# Fitting a minibinder to a bacterial AAA domain-containing protein

A surface rich in prolines, leucines and other nonpolar residues offers few side chains for hydrogen bonding, so a binder must match its shape and find polar partners where it can. The target, a bacterial AAA domain-containing protein, poses this problem for a 66-residue minibinder.

Target sequence: MPPIILTGPPGAGKTTIARLIAPHLPRSVHLHTDDFWHYITAPIPPHLPEAHTQNTAVMNIIATTTHAYTNAGYQVICDGIIGPWFLPTFGPHPLHYIVLTPTEPTTLTRATTRKSPALTDPTPILSLHRQFASLGPLTHHALDTTTLTPAQTTTTILNALTTGTYLLTP

Starting binder: MKFTAEEWLIFKNAYWRAWLEGVRDKREVARRMMRGLREEGVRIDDPAELARALLEIAEEFLREHR

This is the structural model for those sequences.
Amino acid sequence: MPPIILTGPPGAGKTTIARLIAPHLPRSVHLHTDDFWHYITAPIPPHLPEAHTQNTAVMNIIATTTHAYTNAGYQVICDGIIGPWFLPTFGPHPLHYIVLTPTEPTTLTRATTRKSPALTDPTPILSLHRQFASLGPLTHHALDTTTLTPAQTTTTILNALTTGTYLLTP
Amino acid sequence: MKFTAEEWLIFKNAYWRAWLEGVRDKREVARRMMRGLREEGVRIDDPAELARALLEIAEEFLREHR
């Protein structure tokens, strides 16, 4: 079963949707990928240029973990900020790549109203949105959730998994 | 040679798009990075020096991927 990358900018609802789709899948594993940075006791803040080597290492660990669960027969859901730049890290194996894209004002409002003072600065949040601003050949991997409830988004994704709508075969 | 955050984004975009097309050659990745700079209107004063820098960046990107 190809792993599922459920991604998008901060505030896109990735974790909520991952929790909703997981019970409908046989032998699913929900990887909340932000946790992988939390295991580092003295992390470099991930948005800084100095964090490049750290982030590369953590994403390699996430990809390795994903493949290990997949090889053990689990349906993996990778929930996190996994821009297209990281797709080579997951290797040339098929995966579902799904980018949740609510409107920018909605996403920014969700991200800025619930966070520490450092996260209420819109400049870093807008920088993270830019990773998904130009999807190019992956434009059809964006799922616009602006007019969808979480239940509707869940149903849309579950149907898309059966039809391969978001399947990426590198 | 130093690059802006916007120029680094151009390089990253050129890399992952090439990778999805099956490109694994650092010279072709570097050519796509150069093309991305030209398409954005970036002035290129020393094309030979820039080409060497982009080859090094492309090689490092390809090496970081497993």
């Amino acid at each position: 079963m190809p792993p599922i990358i459920l991604t998008g900018p901060p505030g896109a609802g990735k974790t909520t949707i991952a929790r909703l789709i997981a019970p409908h899948l046989p032998r699913s594993v929900h990887l909340h990928t932000d946790d992988f940075w939390h295991y580092i006791t003295a992390p470099i803040p991930p948005h800084l240029p100095e964090a490049h080597t750290q982030n590369t290492a953590v994403m390699n660990i996430i990809a390795t973990t994903t493949h290990a669960y997949t090889n053990a027969g689990y349906q993996v859901i990778c929930d996190g900020i996994i821009g297209p730049w990281f797709l080579p890290t997951f290797g040339p194996h098929p995966l579902h790549y799904i980018v949740l894209t609510p409107t920018e004002p909605t996403t920014l409002t969700r991200a800025t109203t619930r966070k520490s003072p450092a996260l209420t600065d819109p400049t870093p949040i807008l920088s993270l949105h830019r990773q998904f601003a130009s999807l190019g050949p992956l434009t059809h991997h964006a799922l616009d959730t602006t007019t969808l409830t979480p239940a509707q988004t869940t149903t849309t994704i579950l149907n898309a998994l059966t039809t391969g709508t978001y399947l990426l075969t590198p | 040679m130093k690059f802006t955050a916007e120029e680094w984004l151009i390089f990253k975009n050129a890399y992952w798009r090439a990778w999805l097309e099956g490109v694994r050659d650092k010279r072709e990745v570097a050519r796509r990075m150069m093309r991305g700079l030209r398409e954005e209107g970036v002035r290129i004063d020393d094309p030979a020096e820039l080409a060497r820098a982009l080859l090094e960046i492309a090689e490092e990107f390809l090496r970081e991927h497993r």

All structures and effects described here are predicted, and none rests on a binding measurement. Each variant is built from and compared with the current lead, initially the starting binder. Residues belong to the binder unless identified as the target's.

## Helices 1 and 3 around target W85

Grafting K12A onto the current lead is predicted to loosen its grip greatly. K12, in helix 1, lies against target W85, and with alanine the binder cannot be placed reliably. The long hydrocarbon stem of lysine probably covers the indole ring as a methyl group cannot.

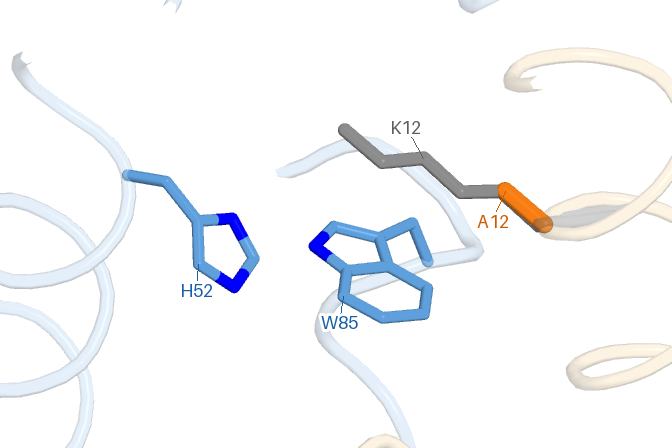
K12A overlaid on the earlier pose, with the old side chain gray, the new one orange, and target H52 and W85 blue. Throughout, dashed lines are the polar contacts of just the one model drawn; the description keeps to bonds found in a majority of the models.

Put simply, K12G with F61K makes the modelled binder stick far less tightly. Both original residues, one from helix 1 and one from helix 3, touch target W85, whereas neither replacement keeps a stable contact. The binder shifts, Y15 leaves that tryptophan, and R17 loses its hydrogen bonds to target S134.

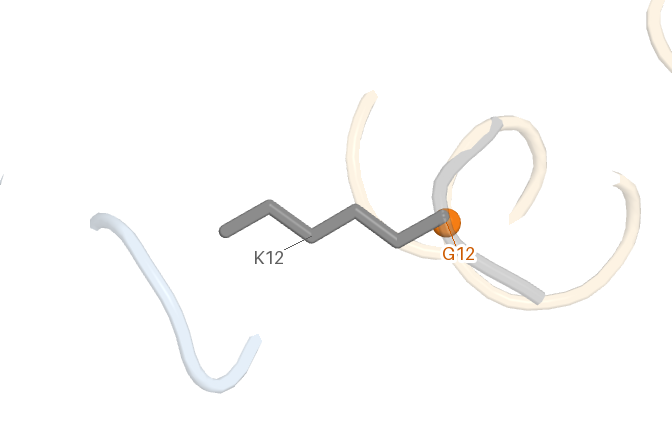
K12G, with the old binder overlaid on the new pose and no target residue in range.

The K12I and R17K variant is expected to associate far less readily than the current lead. It alters both the contact with target W85 and the arginine that bonds to target S134. No dependable binding mode emerges, and the two effects cannot be separated.

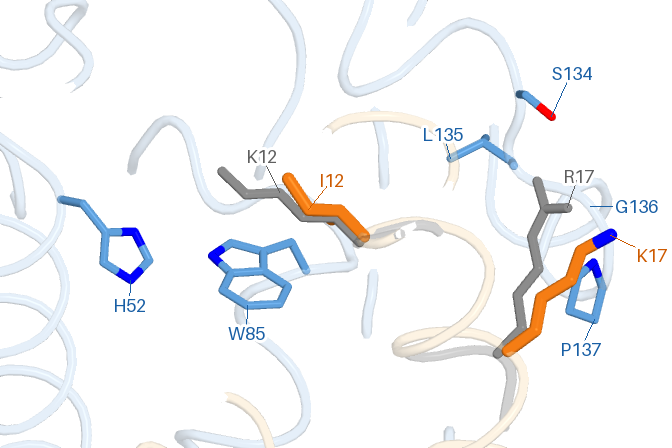
K12I and R17K overlaid on the earlier pose, near target W85, S134 and P137.

Introducing K12N with E64N sharply weakens the predicted grip and leaves the placement uncertain. Asparagine may be too short to replace either K12 against target W85 or E64, which reaches from helix 3 to hydrogen bond with target H52 and touch target T56. The starting binder remains the lead.

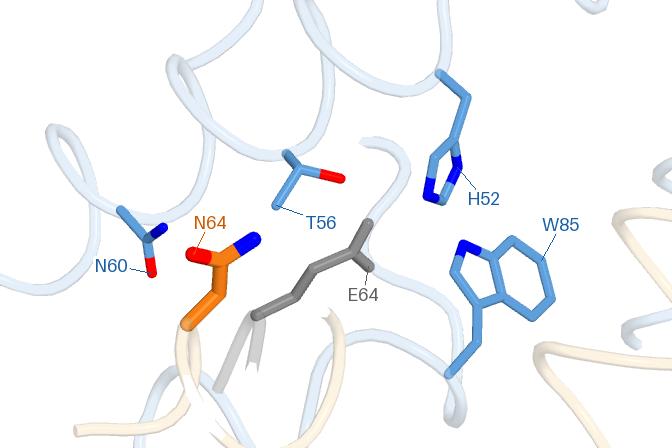
E64N with target H52, T56, N60 and W85.

## The middle of helix 1 and the N-terminal segment

W16I is predicted to make the binder stick more tightly, and this variant becomes the current lead. The tryptophan spans target P84, W85, L135, P137 and L138, while isoleucine gives up the leucines and adds target P88. The binder shifts, bringing K2 against target L119 and T120 and forming a backbone hydrogen bond between F3 and target L119. R17 loses its bonds to target S134, and W19 leaves target L87. The smaller side chain may let the helix settle where the N-terminal loop can engage.

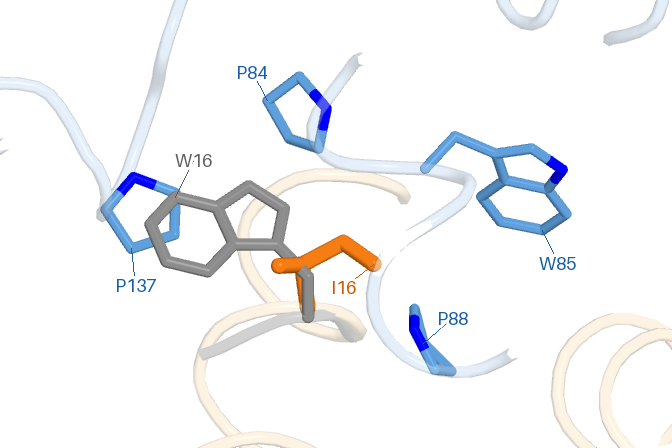
W16I, with the old binder overlaid on the new pose, beside target P84, W85, P88 and P137.

The K2R variant is computed to associate about as readily as the current lead and is not kept. Arginine retains the contacts with target A118, L119 and T120 and adds a hydrogen bond to the backbone of target A118. Competition from water may offset that bond.

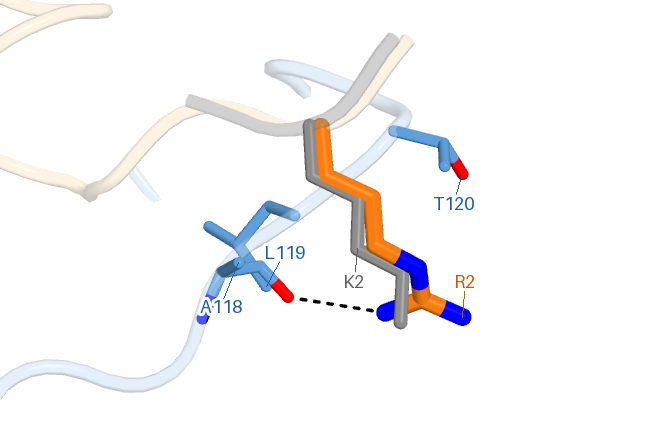
K2R with target A118, L119 and T120.

Grafting W8A and I16W onto the current lead loosens its predicted grip. W8, early in helix 1, bonds to the backbone of target L119 and lies along target L119 through P122 and I125. Alanine holds none of these contacts. The binder moves, restoring the bonds from R17 to target S134 but detaching K2. Either mutation could contribute to the loss.

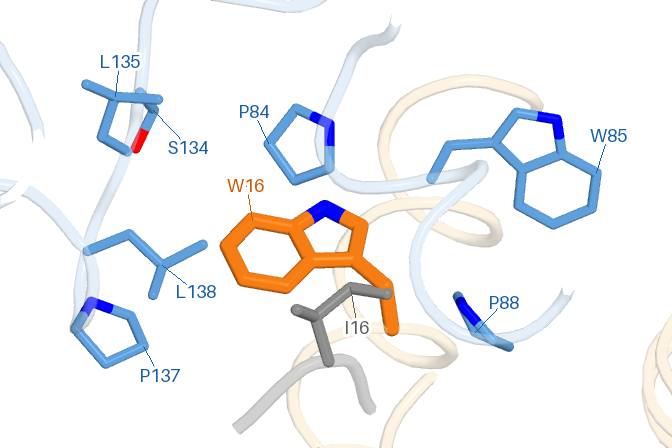
I16W among target P84, W85, P88, L135, P137 and L138.

In short, F3I makes the modelled binder stick less tightly. The backbone bond from this loop residue to target L119 survives, so its own contacts do not explain the result. Elsewhere K2, K12 and L20 lose target L119, W85 and L168, respectively, although K12 gains a bond to the backbone of target S134.

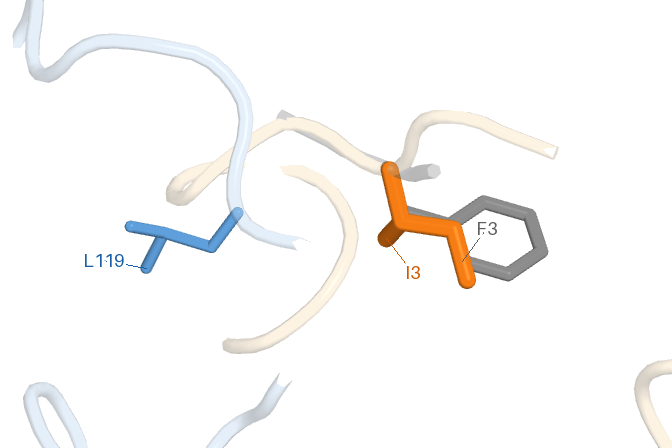
F3I beside target L119.

The K2S and W19V variant is predicted to associate much less readily, with no well-defined complex. K2 normally rests on target A118 through T120, and W19, further along helix 1, covers target P88, G91, P92 and P170. Shrinking both probably removes packing at opposite ends of the interface.

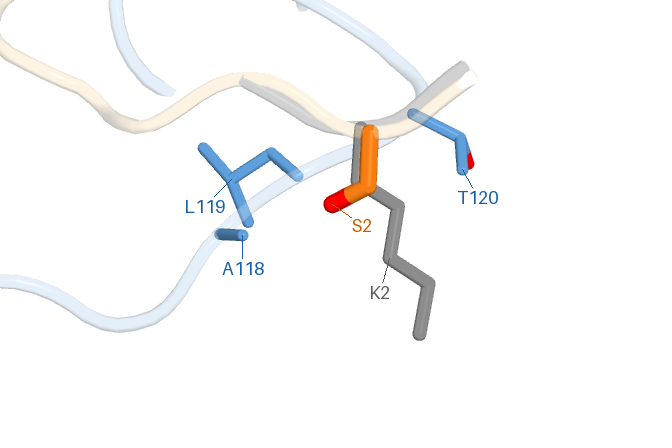
K2S overlaid on the earlier pose, near target A118, L119 and T120.

Adding M1L and R17K improves the computed grip, and both pass into the current lead. Position 1 only grazes target L119 and T120 before and after, and lysine meets target P137 just as arginine does. L20 loses target L168. These contacts neither explain the gain nor show which mutation supplies it.

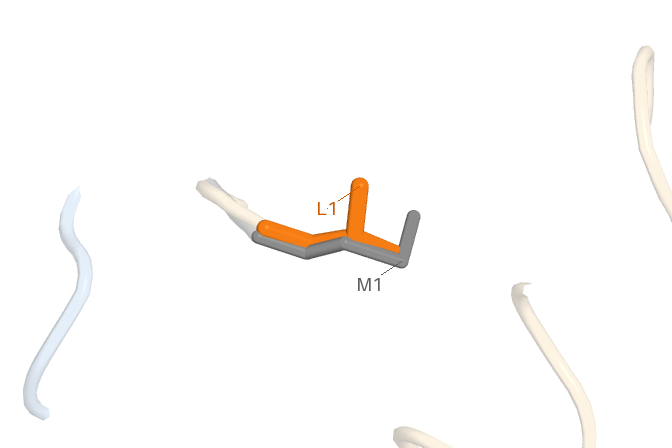
M1L, with no target residue near enough to draw.

## Along the length of helix 1

Put simply, I16M is expected to make the binder stick far less tightly. Isoleucine sits among target P84, W85, P88 and P137, whereas methionine yields no reliable placement. These rigid rings may suit a compact, branched side chain better than a longer, flexible one.

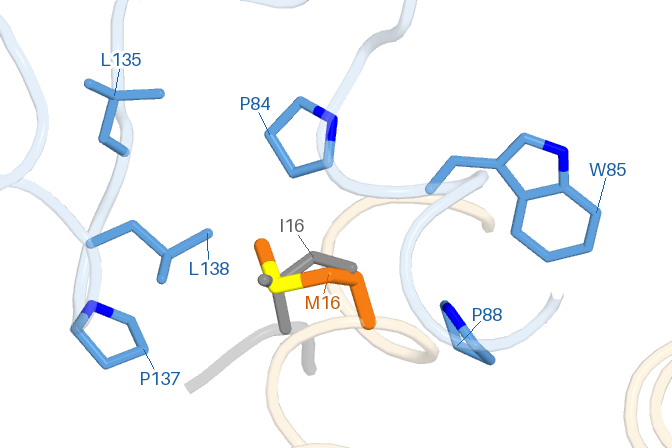
I16M with target P84, W85, P88, L135, P137 and L138.

The L9M variant is predicted to associate about as readily as the current lead, which stays in place. Methionine keeps the contact with target I125 and reaches target S134, whose backbone also bonds to K12. W19 meanwhile loses target G91, P92 and P170, so gains and losses may cancel.

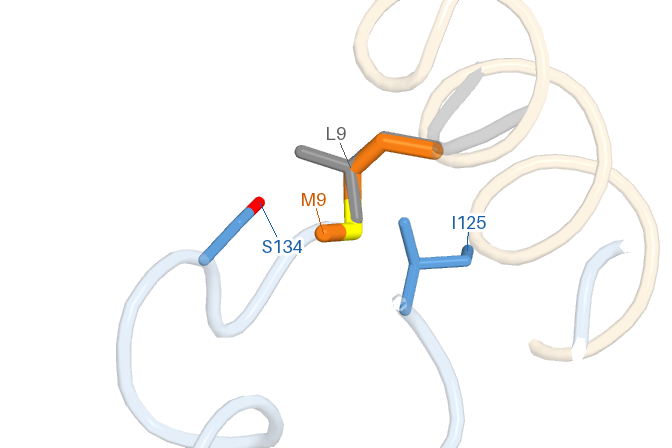
L9M beside target I125 and S134.

Grafting E6D onto the current lead leaves its modelled grip essentially unchanged, and the mutation is not retained. Neither acidic side chain makes a lasting target contact, which probably explains the tolerance. K12 again gains a bond to the backbone of target S134.

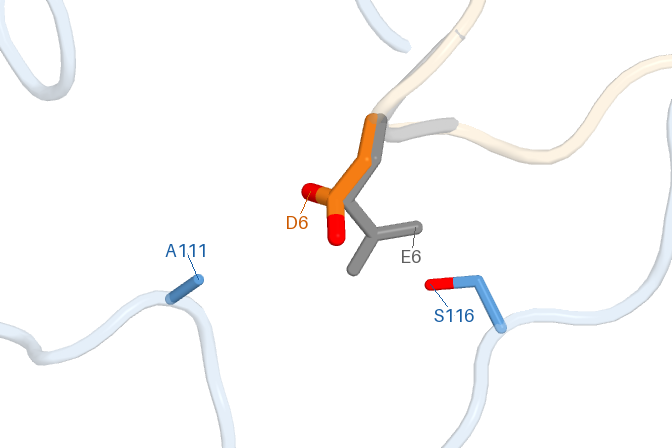
E6D with target A111 and S116.

Together, W19V and L20I are predicted to make the binder stick much less tightly, leaving its position unresolved. W19 spreads over the target's prolines, and L20 touches target L138 and P170. Valine offers far less surface than an indole, and adjacent β-branched residues may also destabilize the helix.

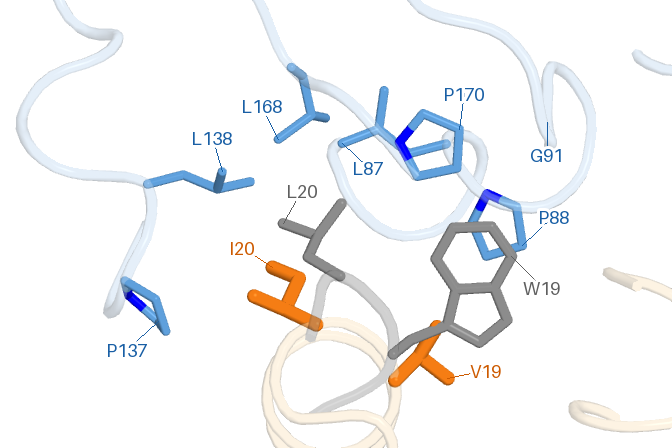
W19V and L20I near target P88, G91, L138, L168 and P170.

The A5Y and I16V variant is expected to associate about as readily as the current lead and is set aside. Alanine only brushes target I125, while tyrosine lies against it and target A111. Valine keeps target P84 and P137 but loses target W85 and P88. The changes may compensate, or each may matter little.

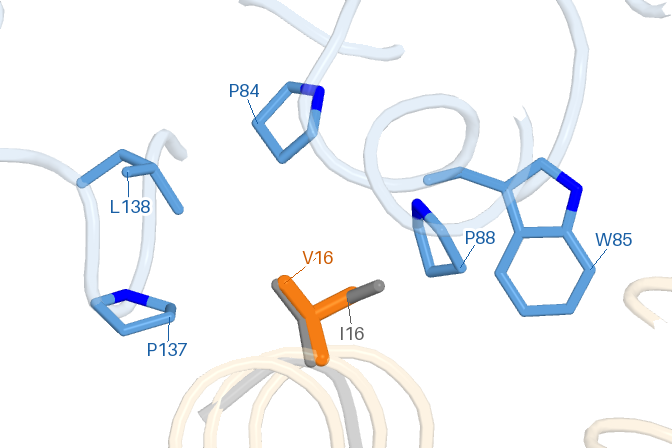
I16V with target P84, W85, P88, P137 and L138.

Introducing K12R greatly loosens the predicted grip. Lysine here lies against target W85 and L126, and arginine gives no trustworthy arrangement. Because the charge is preserved, the likely problem is shape, with the broad guanidinium group fitting poorly where the slender lysine sits.

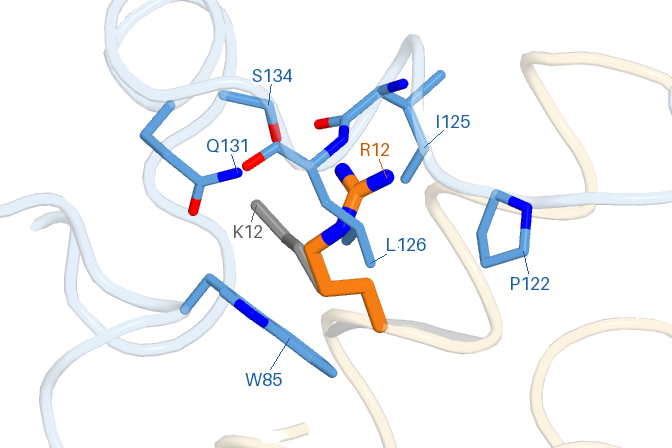
K12R overlaid on the earlier pose, near target W85, I125, L126 and S134.

In short, T4I with W8Y makes the modelled binder stick less tightly. Loop position 4 stays marginal, moving from target A118 toward target L108 and R114. Tyrosine retains only target T120 from the broad footprint of W8 and lacks its hydrogen bond. As the binder shifts, K12 trades target L126 for the backbone of target S134, and I16 leaves target P137. Losing the indole is a plausible cause, though it is not tested alone.

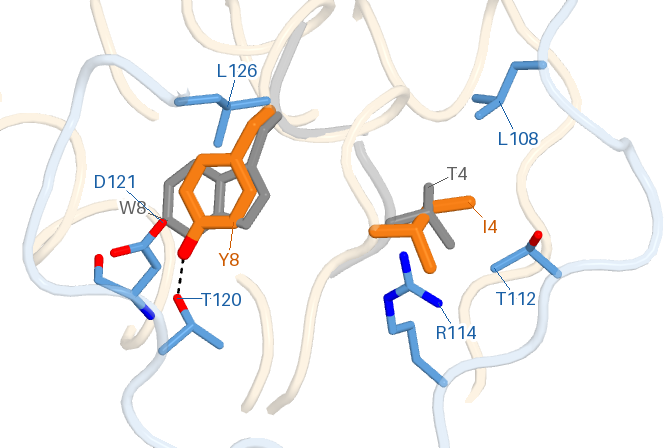
T4I and W8Y, with the old binder overlaid on the new pose, near target L108, R114, T120 and D121.

The W19Y variant is computed to associate far less readily than the current lead and has no reliable binding mode. Aromatic character alone appears insufficient here, perhaps because spanning target P88, G91, P92 and P170 takes the larger fused ring of tryptophan.

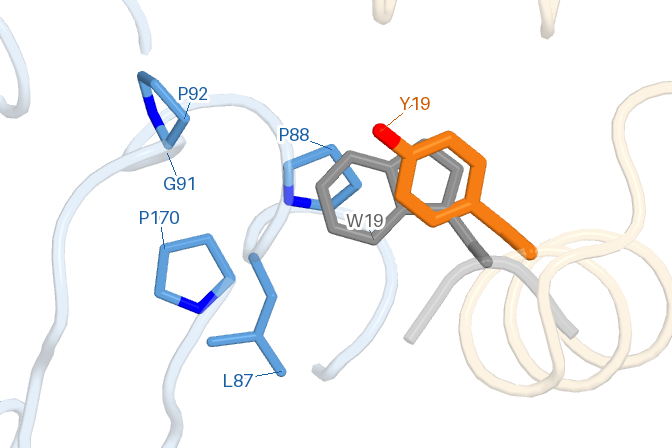
W19Y with target L87, P88, G91, P92 and P170.

## The whole interface

The best design carries M1L, W16I and R17K. It is predicted to bind far better than the starting binder, and its interface is modelled with confidence.

Final binder: LKFTAEEWLIFKNAYIKAWLEGVRDKREVARRMMRGLREEGVRIDDPAELARALLEIAEEFLREHR

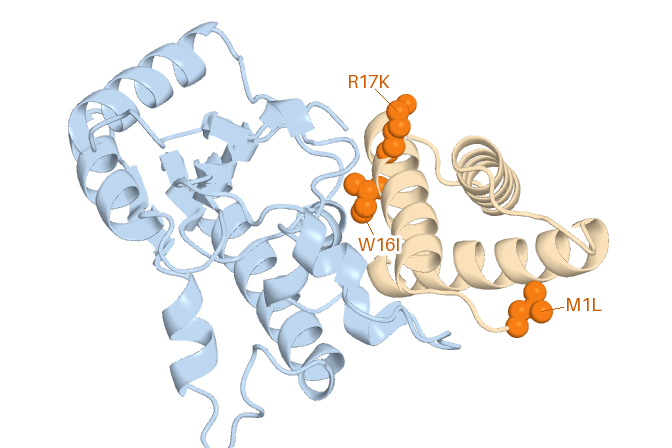
The final complex, with the target pale blue, the binder pale orange, and the M1L, W16I and R17K side chains as orange spheres.

The predictions favor a binder whose first helix lays closely fitted side chains across the target's prolines and W85. Position 16 does best with compact, branched isoleucine, and valine is tolerated alongside A5Y. Position 12 favors lysine against target W85 and L126, and position 19 favors tryptophan over the proline patch. W8 and the F3 backbone hydrogen bond to target L119, with phenylalanine preferred to isoleucine at position 3. L1 and K17 are favored as a pair. From helix 3, F61, E64 and H65 surround target W85, although their individual contributions are untested.

The predictions argue against replacing K12, even with arginine, against tryptophan or methionine at position 16, and against shrinking W19 or, less certainly, W8. Extra hydrogen bonds to the backbone of target A118 or S134 bring no evident gain, so preserving the nonpolar fit appears to come first.